The starting design is a nanobody against a leucine-rich repeat domain-containing protein from Oceanobacillus jeddahense. All structures and outcomes here are computed, with nothing measured in a lab.

Target sequence: MDENEISDVTPLSNLENLQWLHLDENAISDITPLSNLKNLEILFLNNNAISDLDSLTDLENLWQLGLDDNLIEDITPLKELSLMDMYIRLNGNKFNDDDTINYLRNSGAIVDYDPEERNWEEDETETLAPDEEETEDPGKPE

Starting nanobody: QVQLVESGGGLVQPGRSLRLSCAASGYPIEILDMAWYRQAPGKQRELVASISYDGRINYADSVKGRFTISRDNGKNTVYLQMNSLKPEDTAVYYCNVNFKRYWGQGTQVTVSS

Computed backbone of the complex, before any changes:
């Protein structure tokens, strides 16, 4: 069991020279302490409990951002990032916002997002079959 | 900045094997998404194999079962083992970080009798 999972990232808030930070598979929900880390280039936050992305908008040096398997319902703050050649993982969240996904991709970001990976919205119906067909553009060109 | 140096390309007969290496510097590869792409004359550059920072591996259908991507974090190097090579594998092979961000110079692989 993950009794030692990190939930409080406040101790990181003064490490202003950090260029990469790997916090996958923790219990983080509040990322406000990370808003000061303006030298971050790589930030992995997959498999946490994050829902609010406003604290990321000042991280202008990011070029890789992992947000898979969180509780995100609003991805519009991501539009404020430096998107050219940025790689973003967004699978397994709670949003349904094709317009913002298209905006991110049209701005030059590679967005790893497949609408069929959106598990949170289908949680109340265990028998929910994916309605998306293979004719949709994939979130990642691999 | 990440710098990528590919090696291991060459001319081989069909059915033979080659191992490509991509030595990376600037960042530890265990925090990078690494990939091999290839570009044949007159064609677009295509993904061949990838290994994500967390170890997830993907292959193009055309190479699955013949090619193996791997990494050695201690040497900061990614490999592409290419077995059972076919003439259609002839291409320049490129090492890549983060799918578009950084590219090596490429190494030529030619499969011909």

Numbering runs sequentially along each chain, not by an antibody scheme, and residues are the binder's unless marked as the target's. In CDR1, Y27, P28 and I31 gather around target W20, while D33 reaches target Q64 and R89. In CDR2, Y53 lies against target F44 and D54 pairs with target R89. CDR3 surrounds target W63 and rests F99 on target Y87 and I110.

What does D33N/S52T/R101K do to this design?

It comes out ahead in the prediction and becomes the template, the best design so far. Neutral N33 trades a salt bridge to target R89 and a hydrogen bond to target Q64 for packing against target Y87. T52 only grazes the target, and K101 stays on target W63. Nearby, I31 gains target F44 and Q64 and L32 gains target W63, though Y53 loses contacts with target H22 and D24. A better-seated CDR1 may explain the gain, but no substitution can be credited alone.

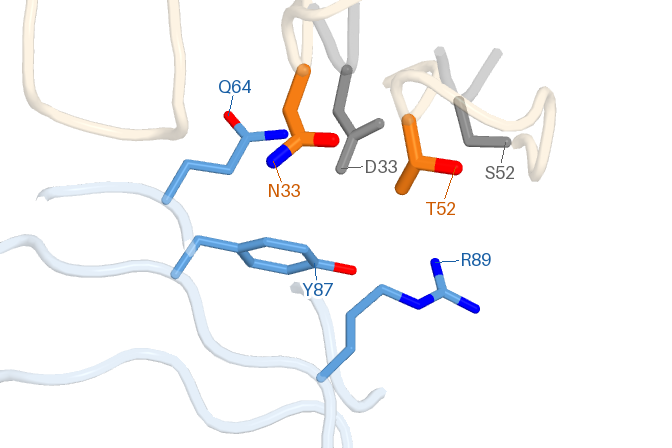
D33N/S52T beside target Q64, Y87 and R89, with old side chains gray, new ones orange and target residues blue. The close-ups each come from a single predicted structure, whose polar contacts are dashed; the description keeps to bonds found in a majority of the models.

How does N33Y/D54Q/R56N fare?

This step comes out far behind, with no reliable predicted placement. In the template, D54 and R56 form salt bridges with target R89 and D112, respectively. Neutral amides cannot replace those charge pairs, and tyrosine may be too bulky at position 33.

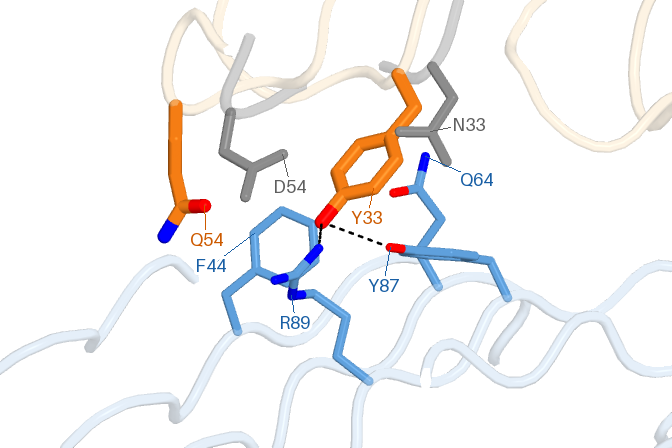
N33Y/D54Q near target F44, Q64, Y87 and R89.

What about G26S/Y53Q/N98G?

The prediction puts it behind the template. Q53 still meets target F44 but lacks the tyrosine's packing on target R89 and hydrogen bond to target N46. G98 only brushes target W63 and Q64, which asparagine engaged, and S26 makes no lasting contact. New hydrogen bonds from N33 to target Q64 apparently do not compensate.

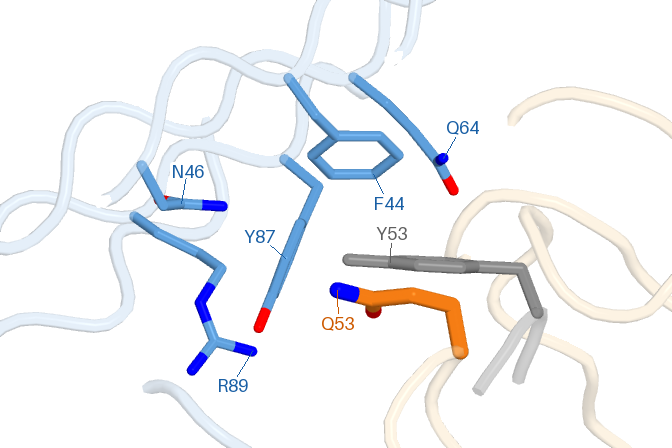
Y53Q with target F44, N46 and R89.

Where does Y27F/N33T/Y53L land?

It lands far behind, and the modelled complex is uncertain. Phenylalanine lacks the hydroxyl that Y27 offers target E41, leucine cannot hydrogen-bond to target N46 as Y53 does, and threonine would put a branched side chain beside target Y87. Any of these could contribute.

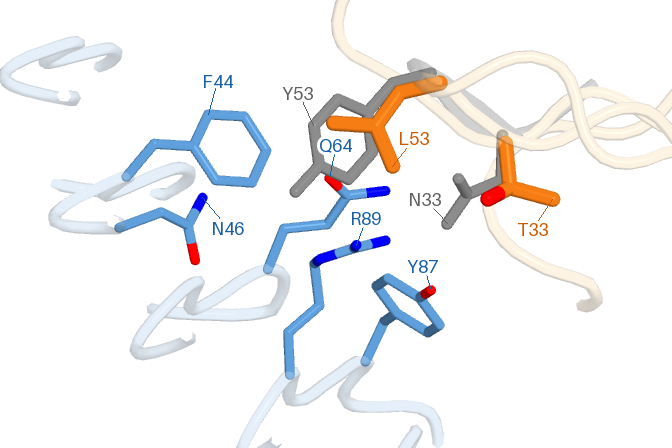
Y53L and N33T among target F44, N46 and Y87.

What follows from P28H/N58T/N98Y?

The variant falls far behind in the prediction and finds no clear pose. In the template, P28 rests on target W20, while N98 fits against target W63 and hydrogen-bonds to target Q64. Bulkier side chains may crowd these sites. N58 has no stable contact to lose.

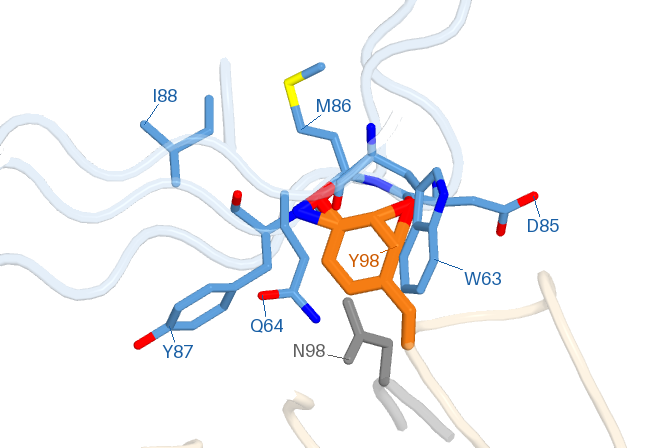
N98Y beside target W63, Q64, D85 and Y87.

How does R56I/F99L/Y102R compare?

In the prediction it comes out far behind the template. I56 gives up the salt bridge to target D112 and a hydrogen bond to target Y87. L99 keeps target I110 but no longer packs against target Y87, while R102 remains on target W63. I31, L32 and Y53 each lose a packing contact, though Y53 regains target H22 and D24, suggesting that the disturbance spreads across the interface.

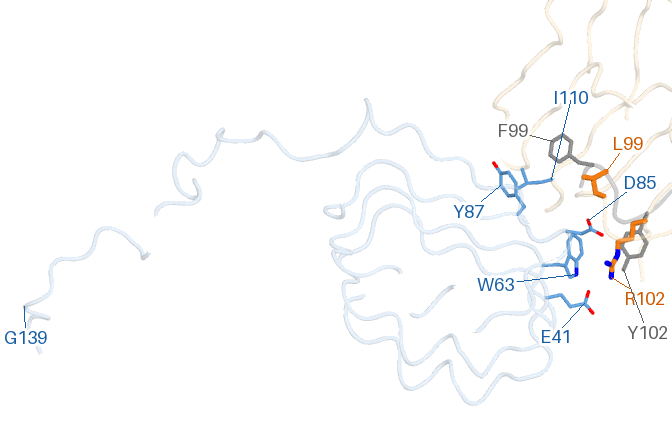
F99L/Y102R with target W63, Y87 and I110.

What happens with N33D/D54R/F99E?

The prediction leaves it far behind, without a trustworthy pose. R54 would put a positive charge by target R89, and E99 would set a carboxylate against target Y87 and I110, where a phenyl ring sat. Both look unfavorable. D33 restores the starting residue.

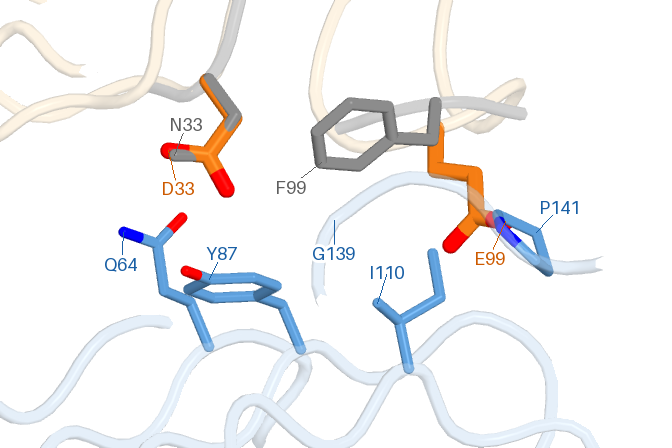
F99E and N33D laid onto the template's pose, near target Q64, Y87 and I110.

And I31F/Y53L/R56E?

This combination comes out far behind in the prediction. F31 keeps target F44 and picks up target H22, but leaves the hydrophobic patch at target W20 and I42 that isoleucine covered. L53 retains only target F44, and E56 makes no stable contact, plausibly repelled by target D112. Y27 also loses its hydrogen bond to target E41.

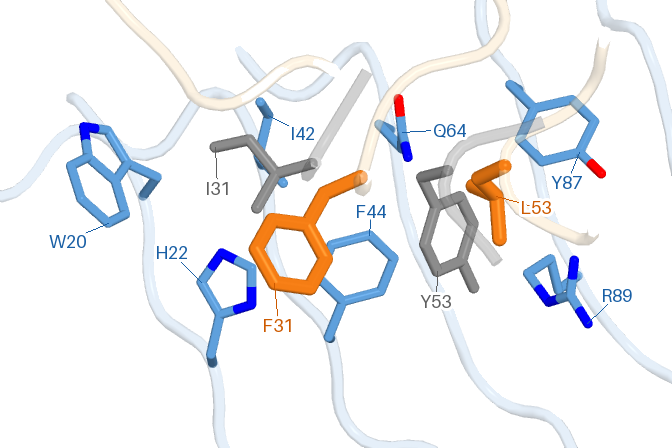
I31F/Y53L against target W20, H22, I42 and F44.

What is the effect of Y27R/L32P/R56K?

The design drops far behind, with no dependable modelled arrangement. Arginine is probably a poor replacement for a ring nestled among target W20, I42 and W63. Proline may distort CDR1 where L32 meets target W63. K56 preserves the charge, but its own effect cannot be separated.

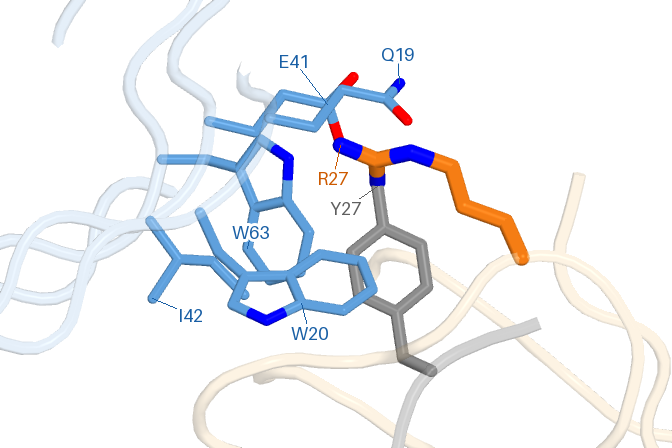
Y27R laid onto the template's pose, with target W20, E41, I42 and W63.

What comes of I31Y/N33D/F99S?

It ends up far behind in the prediction, and its position on the target is unclear. Tyrosine may be too large for the space I31 fills among target W20, I42 and F44, and small, polar serine is unlikely to cover target Y87 and I110 as F99 does. The starting design has a defined pose with D33, so the other two substitutions seem the likelier causes.

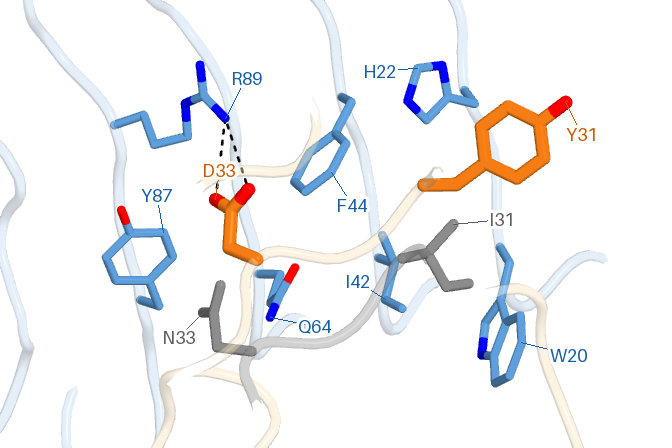
I31Y/N33D near target W20, I42, F44, Q64 and Y87.

How does R56S/F99V/K101R turn out?

It comes out behind in the prediction. Short S56 loses target D112 and Y87, and V99 holds target I110 without packing against target Y87. R101 adds a hydrogen bond to the backbone of target M84, which seems too little to offset those losses.

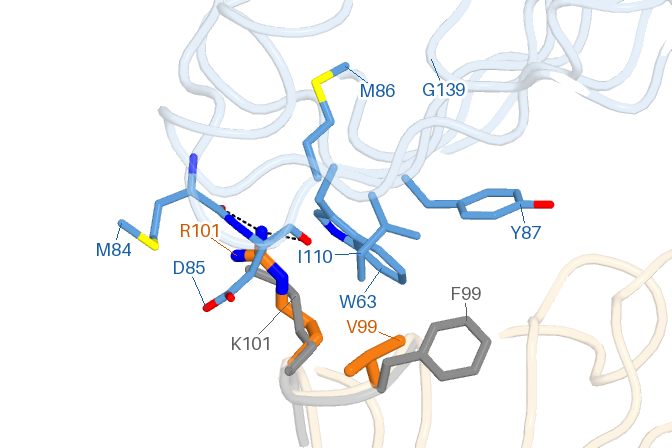
K101R and F99V near target W63, M84, Y87 and I110.

Where does Y27L/D54E/R56H leave the design?

The prediction places it far behind. L27 merely grazes target W20, giving up the tyrosine's broad packing and its hydrogen bond to target E41. The longer E54 keeps the salt bridge to target R89 and hydrogen-bonds to target N46, but brings its negative charge near target D24 and D68. H56 loses the pairing with target D112. Lost packing and poorer charge matching may both contribute.

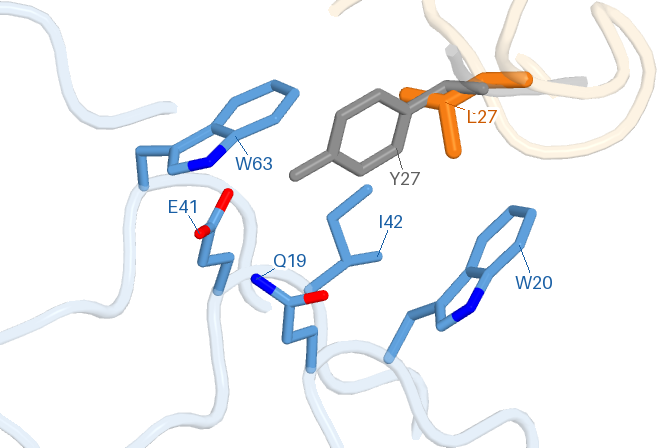
Y27L with target W20, E41, I42 and W63.

How does N58T/K100T/Y102W do?

This step comes out ahead in the prediction and becomes the new template. In CDR3, K100 only skims target D85, whereas T100 hydrogen-bonds to it and packs against target I110, a mixed site that suits threonine's hydroxyl and methyl groups. W102 keeps an aromatic ring on target W63, and position 58 still has no lasting contact. R56 loses its hydrogen bond to target Y87 but keeps its salt bridge. The new T100 contacts and the larger ring at 102 are both plausible contributors, though neither is tested alone.

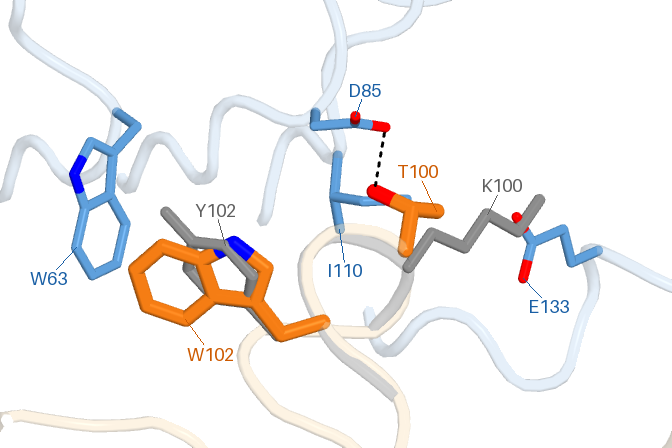
K100T/Y102W near target W63, D85 and I110, with the old binder laid onto the new pose.

What does Y27K/L32T/D54N bring?

It comes out far behind the new template, with no settled predicted pose. Lysine removes the ring that lies against target W20, I42 and W63, threonine offers target W63 less hydrophobic surface than leucine, and asparagine lacks the charge that pairs with target R89. The step probably weakens CDR1 and CDR2 contacts together.

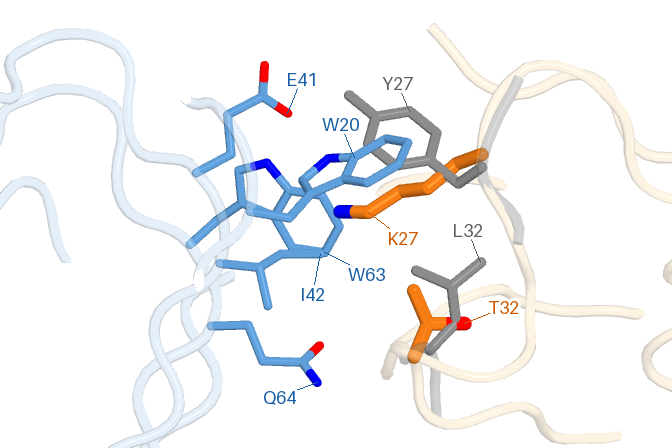
Y27K/L32T laid onto the template's pose, with target W20, E41, I42 and W63.

And what of Y27R/Y53L/D54G?

The prediction has it far behind, and the binder's placement is unreliable. R27 would bring a charge to a largely hydrophobic patch, L53 has no hydroxyl for target N46, and G54 has no side chain to meet target R89. How much each matters cannot be told.

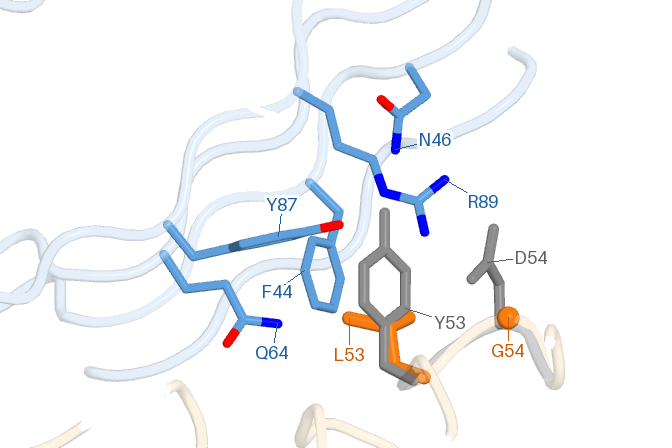
Y53L/D54G laid onto the template's pose, near target F44, N46 and R89.

Which design is best overall?

It is the one carrying D33N/S52T/R101K and N58T/K100T/Y102W. It comes out far ahead of the start in the prediction, with moderate confidence in the modelled interface.

Final nanobody: QVQLVESGGGLVQPGRSLRLSCAASGYPIEILNMAWYRQAPGKQRELVASITYDGRITYADSVKGRFTISRDNGKNTVYLQMNSLKPEDTAVYYCNVNFTKWWGQGTQVTVSS

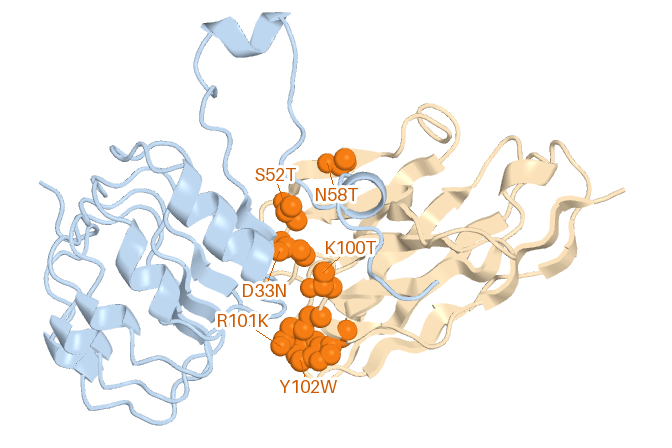
The whole final complex, with the target pale blue, the binder pale orange and the side chains that differ from the start as orange spheres.

What does this target want from a binder?

The predictions favor hydrophobic and aromatic cover for target W20, I42, F44 and W63. In CDR1 that means tyrosine at 27, which also hydrogen-bonds to target E41, alongside nonpolar P28, I31 and L32, with neutral N33 against target Y87. In CDR2 they favor Y53 on target F44 and N46, plus two matched charges: D54 for target R89 and R56 for target D112. In CDR3 they favor the amide of N98 at target Q64, the ring of F99 across target Y87 and I110, compact T100 by target D85, and K101 and aromatic W102 on target W63.

The predictions disfavor variants that remove the rings at 27, 53 or 99, put bulky aromatics at 31, 33 or 98, or neutralize or reverse the charges at 54 and 56. Because every step changes several residues at once, each preference for a single position remains an inference.